# Mutating a minibinder against an FCP1 homology domain

The target is the FCP1 homology domain-containing protein of Candidatus Magasanikbacteria, or possibly one domain of it.

Target sequence: MIEKKCLFFDFDGVLLDSYNPKKNINFFNYHVGNKLPLVSGMEKVVSELADKYLLYIISSSSVSTIRSFLALHHLQNYFTKILGSENSFGKADKMKEIIVENRLVPDQCLFVTDTADDIKEAHLVGVPVLAVTWGYGRIDEISKAGPEAIINKPSEIVSWLNKI

Starting binder sequence: SNMEVFVYKDENEDGEDTATVIVDERPGQSPMDFAVQEFNLEDPDGREEIREFLRENALEMSEDEIEELIELIYQ

Backbone model:
Amino acid sequence: MIEKKCLFFDFDGVLLDSYNPKKNINFFNYHVGNKLPLVSGMEKVVSELADKYLLYIISSSSVSTIRSFLALHHLQNYFTKILGSENSFGKADKMKEIIVENRLVPDQCLFVTDTADDIKEAHLVGVPVLAVTWGYGRIDEISKAGPEAIINKPSEIVSWLNKI
Amino acid sequence: SNMEVFVYKDENEDGEDTATVIVDERPGQSPMDFAVQEFNLEDPDGREEIREFLRENALEMSEDEIEELIELIYQ
Repeated sequence: MIEKKCLFFDFDGVLLDSYNPKKNINFFNYHVGNKLPLVSGMEKVVSELADKYLLYIISSSSVSTIRSFLALHHLQNYFTKILGSENSFGKADKMKEIIVENRLVPDQCLFVTDTADDIKEAHLVGVPVLAVTWGYGRIDEISKAGPEAIINKPSEIVSWLNKI
Repeated sequence: SNMEVFVYKDENEDGEDTATVIVDERPGQSPMDFAVQEFNLEDPDGREEIREFLRENALEMSEDEIEELIELIYQ
């Protein structure tokens, strides 16, 4: 078993809980909207994992939105880097950049995500996946994509990493 | 300039309307350095507090832009 050093997190459906804003107003570079909810239990999980691992966000959402979410929930200092829509096009490319940058092998990384498409992206670069059920992906599709495990609540991320 | 301002409206435990104002002067840069403050919109001083926060932290905003944003927040 190779020791993990780097954790990649998807944003939508993993950190961000059921984003459904009632009203968003953009005025030049100003955005007014309702709260972006954090998945329940994830604050404690992120703070614990940041003590042991380098944490990254891998997303197709804009970096500026993700940064504002982290600021809103006081999580900004736990994450080493955010790769979003402004960066490399695919999630596989994003993970590869971080792996190369840190001189890691893919098995030293873990992608926490909620969709089968993301699992397939991670496997293109050899990164194992811990799939979550609380996001947008269908369980049958997730199972077919072959994650290392499928978990049902955020605290299981910590317990899974402790047992491997 | 790449400065962005985000406002997230919510309610506190007493049911009072709040706004969290986030000024991000360096989007996409690391480390993540924000000015962040929550304001009680039912506080009679709330508008002036938001105004001062924006003056101190959102240096690229004009006074007209600050007043327009405050108007949107209190809508």

All structures and changes in binding described here come from computation, not from experiment.

## K9Y/F34Y

The first variant puts tyrosine in place of the binder's Lys9, in strand 1, and Phe34, in strand 3. Their original contacts are unknown, because the starting design cannot be placed reliably on the target. Predicted affinity is lower. The variant's placement is also uncertain, leaving no contacts to explain the result.

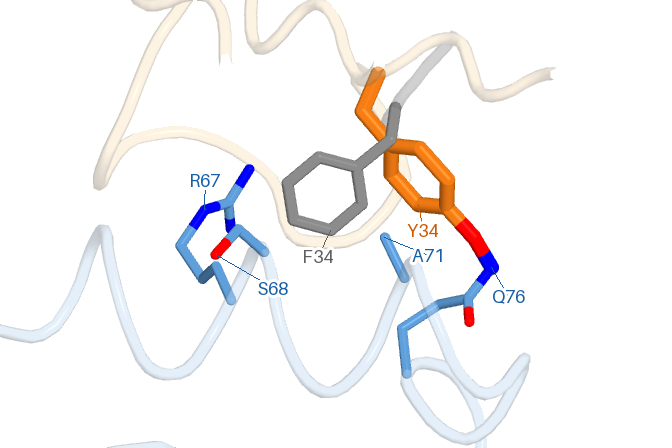
F34Y near target Arg67, Ala71 and Gln76, with the old side chain gray, the new one orange and target residues blue. Dashes in these pictures mark polar contacts in a single prediction; some don't hold up in repeat predictions, and the text doesn't count them.

## F6R/E65K/L72A

Phe6 in the binder's first strand changes along with Glu65 and Leu72 in helix 2, none having known contacts. The predicted effect is negative. No dependable complex emerges, so the added positive charge and the lost hydrophobic bulk cannot be weighed separately.

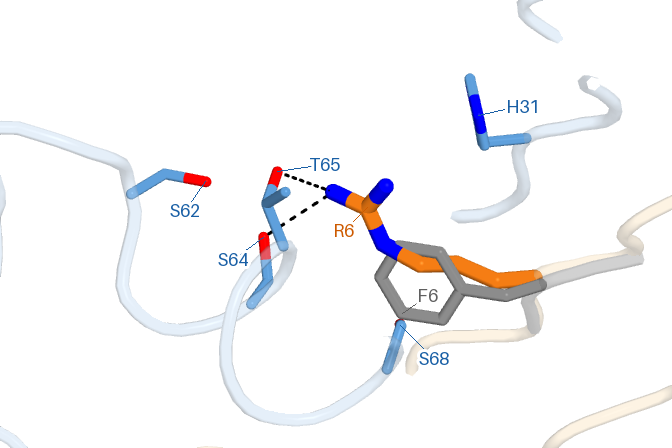
F6R beside target His31, Ser64, Thr65 and Ser68.

## R26Y/F34W

Large aromatics replace the binder's loop residue Arg26 and its Phe34, whose partners are still undefined. Predicted affinity is essentially unchanged. Tyr26 now lies against target Val63 and Arg67, and Trp34 against Arg67, Ala71 and Gln76. These contacts bring no clear advantage, and the starting design remains the running best.

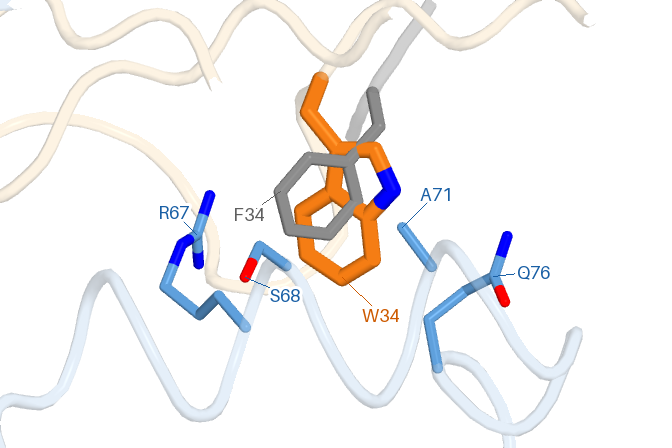
F34W with target Arg67, Ala71 and Gln76.

## F6I/Y8F

In binder strand 1, Phe6 loses its ring and Tyr8 its hydroxyl; neither has established contacts yet. This variant is less likely to bind, by the model, and its position on the target is unresolved, as is the cause.

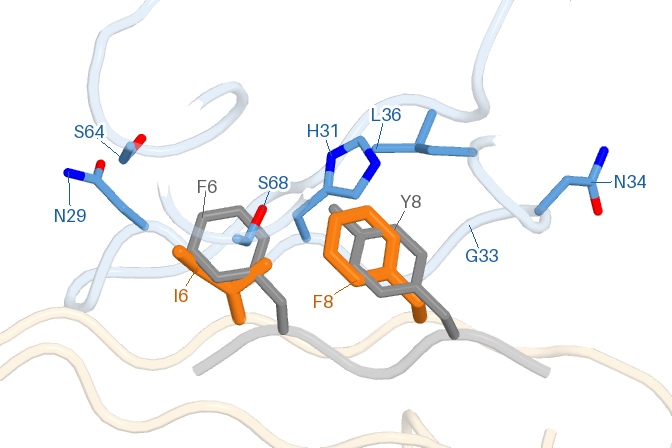
F6I/Y8F near target His31, Leu36, Ser64 and Ser68.

## M3H

Histidine replaces Met3, a loop residue near the binder's N-terminus with no assigned partner. Predicted affinity is higher, and the variant becomes the running best. The complex is now well defined, with the backbone of His3 hydrogen-bonded to target Asn29. The gain belongs to this mutation alone, although a backbone bond does not explain why histidine should be preferred.

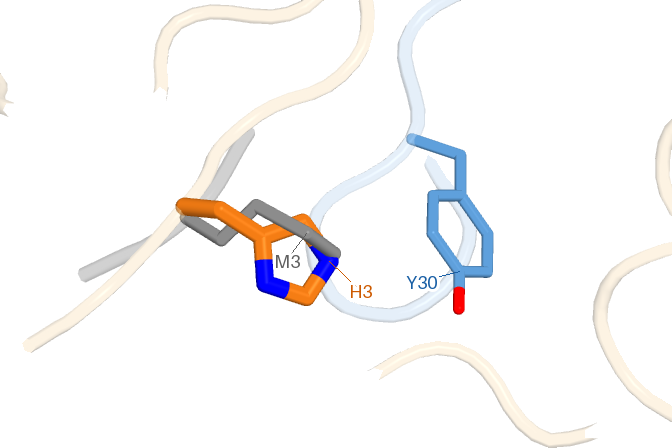
M3H beside target Tyr30.

## K9L/Q29N

The binder's Lys9 pairs backbone to backbone with target Gly33, while the backbone of its loop residue Gln29 bonds to target Arg67. With both replaced, the design is predicted to bind more tightly, and the mutations are kept.

Leu9 retains the Gly33 bond, adds a backbone bond with target Lys35, and touches Lys23 and Val32. Binder Asn29 has no persistent partner at this stage. Leucine plausibly suits the nonpolar Val32 and avoids charge repulsion from Lys23, but its share of the gain is not isolated.

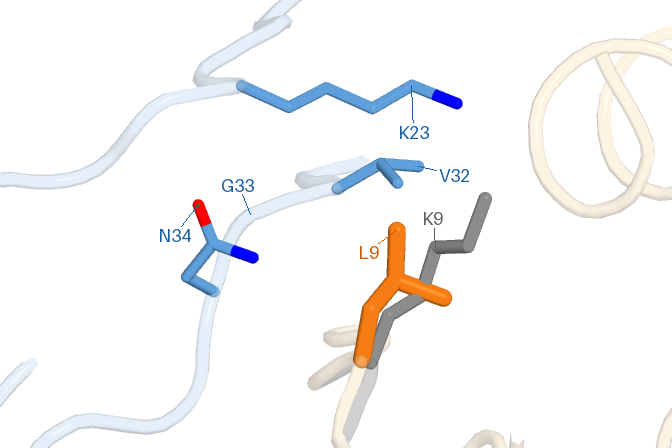
K9L with target Lys23, Val32 and Gly33.

## F6L/E68R

Binder Phe6 rests against target His31, Ser64, Thr65 and Ser68, and Glu68 in helix 2 meets target Phe27. After the two substitutions, predicted affinity is much lower, and the binder no longer has a reliable placement. Leucine may not fill the space of the flat ring, though the charge reversal could also contribute.

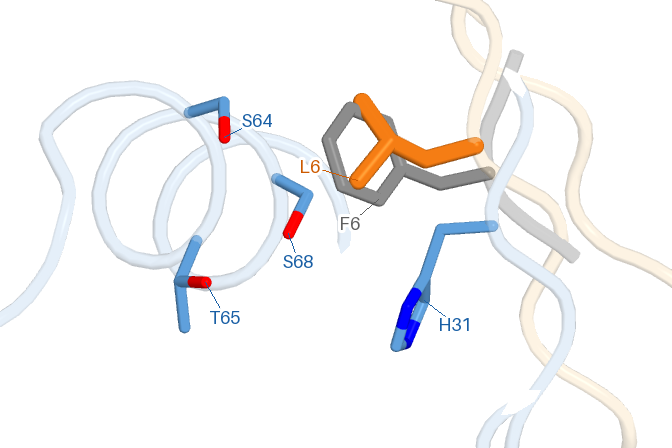
F6L among target His31, Ser64, Thr65 and Ser68.

## F6L/F34I

The same mutation of Phe6 is now paired with one at binder Phe34, which contacts target Arg67, Ala71 and Gln76. The predicted effect is strongly negative, and the complex again becomes uncertain. F6L is common to both large losses, suggesting that this ring helps seat the binder, although it is never tested alone.

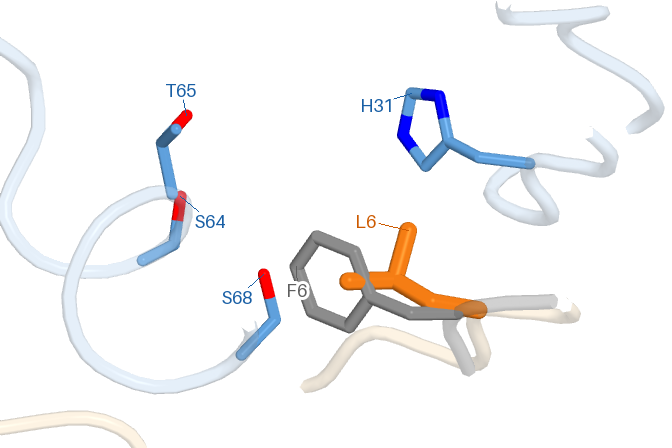
F6L and the surrounding target residues His31, Ser64, Thr65 and Ser68.

## V5I/R26G/F34V

Val5 in binder strand 1 makes backbone bonds with target Asn29 and His31 and leans on Tyr30. Binder Arg26 has no lasting contact, and Phe34 sits as before. The variant is more likely to bind, by the model, and becomes the running best.

Ile5 keeps valine's contacts, perhaps covering Tyr30 better with its extra carbon. Gly26 grazes target Arg67, and Val34 also touches it. Binder Glu4 gains a bond to target His31, Asp24 reaches Ser64, and the Gly28 backbone bonds to Arg67, while Asp10 loses its contact with Lys35 and Glu65 its bond to Tyr30. Smaller residues may let the loop settle around Arg67, but no single mutation can be credited.

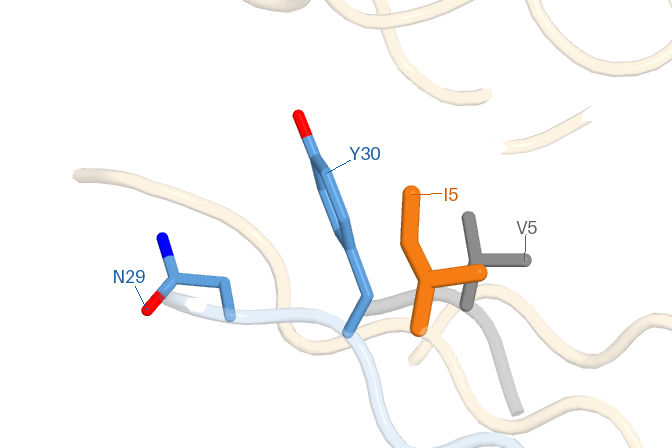
V5I next to target Asn29 and Tyr30.

## N2K/S30N

Two binder loop residues change: Asn2, which brushes target Asn29, and Ser30, whose backbone bonds to target Arg67. The predicted effect is positive, and both mutations carry forward. Lys2 and Asn30 simply repeat the earlier contacts, but binder Pro31 now meets target Lys81. A small adjustment of the loop is a possible explanation.

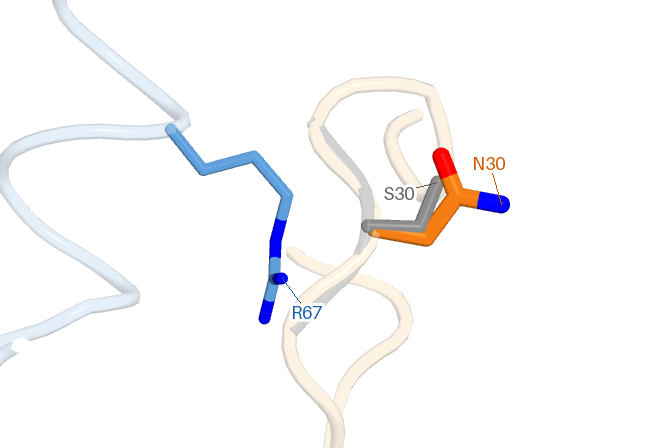
S30N beside target Arg67.

## E4D/E68N/L69E

The binder's Glu4, just before strand 1, hydrogen-bonds to target His31 and Ser64; in helix 2, Glu68 touches target Phe27 and Leu69 touches Tyr30. The triple variant is predicted to bind far more weakly.

Asp4 only skims Ser64, Asn68 has no stable partner, and Glu69 just reaches target Asn29. Binder His3 also loses its bond to that residue, and Tyr8 its packing against Ser68. Aspartate is probably too short for the old bonds, and glutamate a poor substitute for leucine beside an aromatic ring.

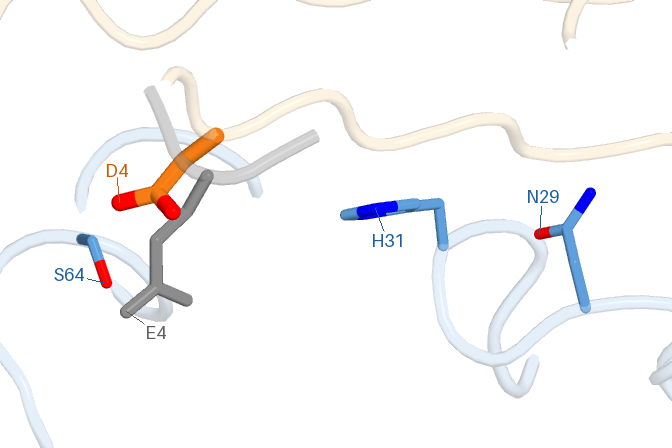
E4D with target Asn29, His31 and Ser64.

## D33G/V36F/L69D

Binder Asp33, in a loop, lies against target Arg67 and bonds to it through the backbone. Val36 in strand 3 contacts target Ala71, and Leu69 contacts Tyr30. Predicted affinity is far lower with these three mutations.

Gly33 hardly meets Arg67, though the Gly26 backbone gains a bond to it. Phe36 touches Ala71 and His74, but binder Ile22 loses Ala71 and Leu72, perhaps displaced by the ring, and His3 loses its bond. Asp69 stays against Tyr30, where a charge is again likely unwelcome.

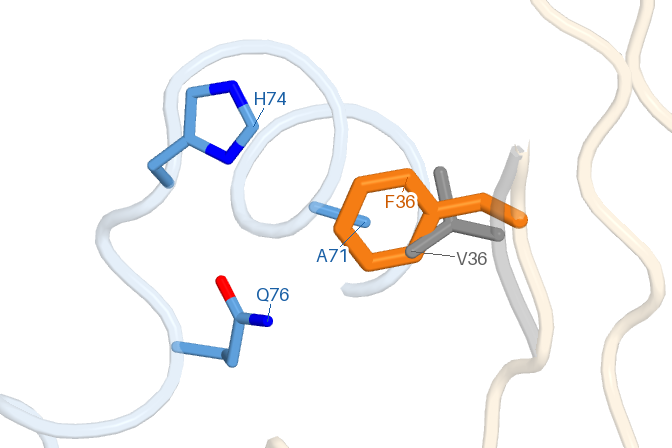
V36F near target Ala71, His74 and Gln76.

## H3M/I5V

This variant restores two starting residues. Binder His3 bonds to target Asn29, and Ile5 pairs with Asn29 and His31 while touching Tyr30. The model makes binding less likely.

Met3 and Val5 keep all those contacts. Binder Glu4 gains contact with target Asn29 and Glu65 a bond to Tyr30, while Asp33 loses its bond to Arg67. The contacts explain little, but the direction agrees with the earlier result for M3H.

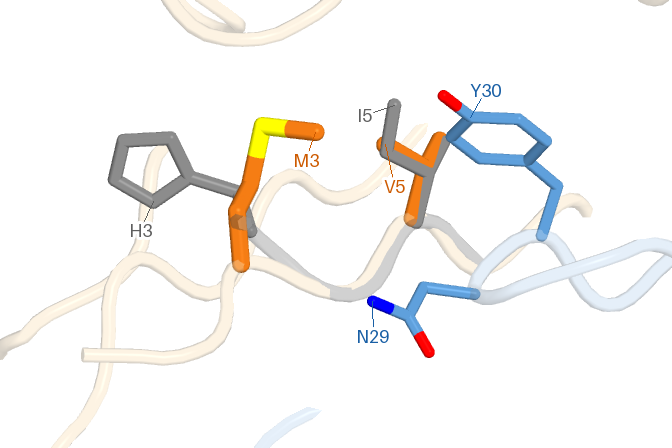
H3M/I5V alongside target Asn29 and Tyr30.

## L9Y/N29Q/N30Y

Binder Leu9 touches target Val32 and pairs with Gly33 and Lys35, and the Asn30 backbone bonds to Arg67. By now, binder Asn29 lies against target Lys81 and pairs with the Ile82 backbone, while its side chain bonds to that backbone and to Asn87. Replacing all three gives a much lower predicted affinity.

Tyr9 loses the Lys35 bond and Gln29 both side-chain bonds, while Tyr30 keeps its link to Arg67. Binder Pro31 trades Lys81 for Leu70, and Gly26 takes over from Asp33 in bonding to Arg67. Glutamine may be too long for asparagine's bonding geometry, though either tyrosine could add to the loss.

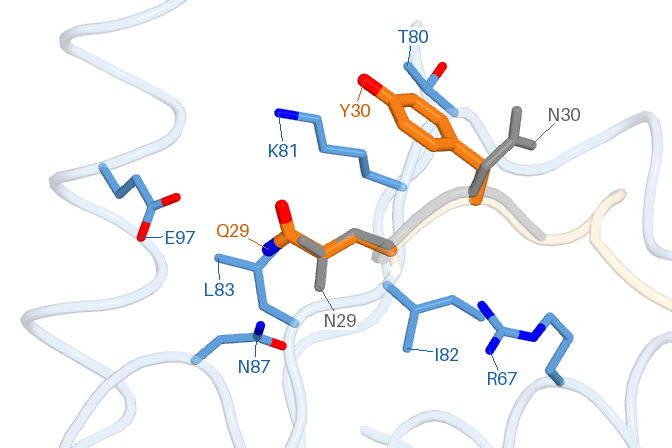
N29Q/N30Y with target Arg67, Lys81, Ile82 and Asn87.

## I5V/N29E

The mutations fall on binder Ile5, beside target Tyr30, and binder Asn29, engaged with Lys81, Ile82 and Asn87. The variant is predicted to bind more weakly.

Val5 preserves its contacts; binder Glu65 gains a bond to Tyr30 and His3 loses its own bond. Glu29 forms a salt bridge with target Lys81, touches Leu83 and still bonds to Asn87, but it lacks the side-chain bond to Ile82 and approaches target Glu97. Repulsion there may offset the salt bridge, and I5V may contribute too.

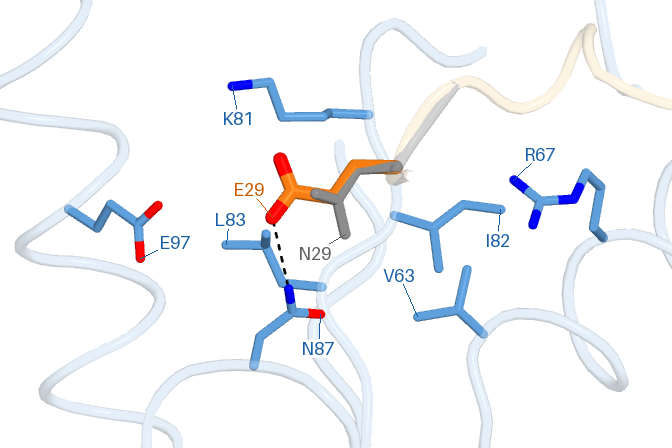
N29E near target Lys81, Ile82, Asn87 and Glu97.

## Y8E/E60K

Binder Tyr8 nestles among target Lys35, Leu36, Ser68 and Leu72 and hydrogen-bonds to Ser68, whereas the loop residue Glu60 only grazes target Asn29. The predicted effect is large and negative, with no trustworthy complex remaining. Y8E is the likelier cause, since it removes a well-packed ring and puts a charge beside two leucines.

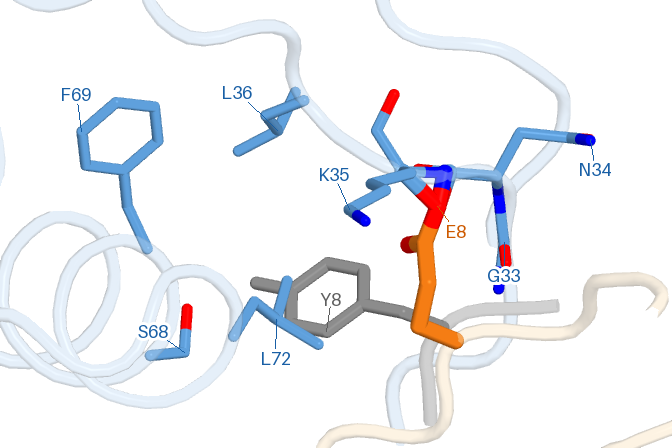
Y8E among target Lys35, Leu36, Ser68 and Leu72.

## The best design

The overall best is the variant reached with N2K/S30N, carrying N2K/M3H/V5I/K9L/R26G/Q29N/S30N/F34V. Its predicted affinity is far higher than the starting design's, and its interface is modelled with confidence.

Final binder sequence: SKHEIFVYLDENEDGEDTATVIVDEGPGNNPMDVAVQEFNLEDPDGREEIREFLRENALEMSEDEIEELIELIYQ

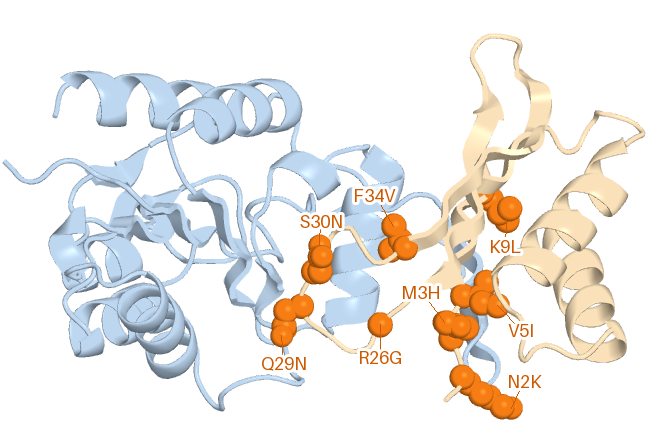
The whole final complex, with the target pale blue, the binder pale orange and side chains that differ from the start as orange spheres.

## What the predictions favor

The predictions favor a binder strand that pairs with the target backbone from Asn29 to Lys35, using binder Ile5, Val7 and Leu9 to cover target Tyr30 and Val32. On the strand's other face, binder Phe6 and Tyr8 reach the target helix between Ser64 and Leu72. Just upstream, histidine is preferred at position 3, and glutamate at position 4 reaches target His31 and Ser64.

Target Arg67 is met by a salt bridge from binder Asp24 and by backbone bonds from Gly28, Asn30 and Asp33. Position 29 appears to suit a short, neutral amide that bonds to target Ile82 and Asn87. Compact hydrophobic residues at binder positions 22, 34 and 36 cover target Ala71, while Leu69 lies against Tyr30.

The model argues against losing the rings at binder positions 6 and 8, shortening residues 4 or 5, placing bulky aromatics at 9 or 36, lengthening residue 29, or putting an acid at 69. Only M3H is tested alone, so the other preferences are inferred from combined mutations.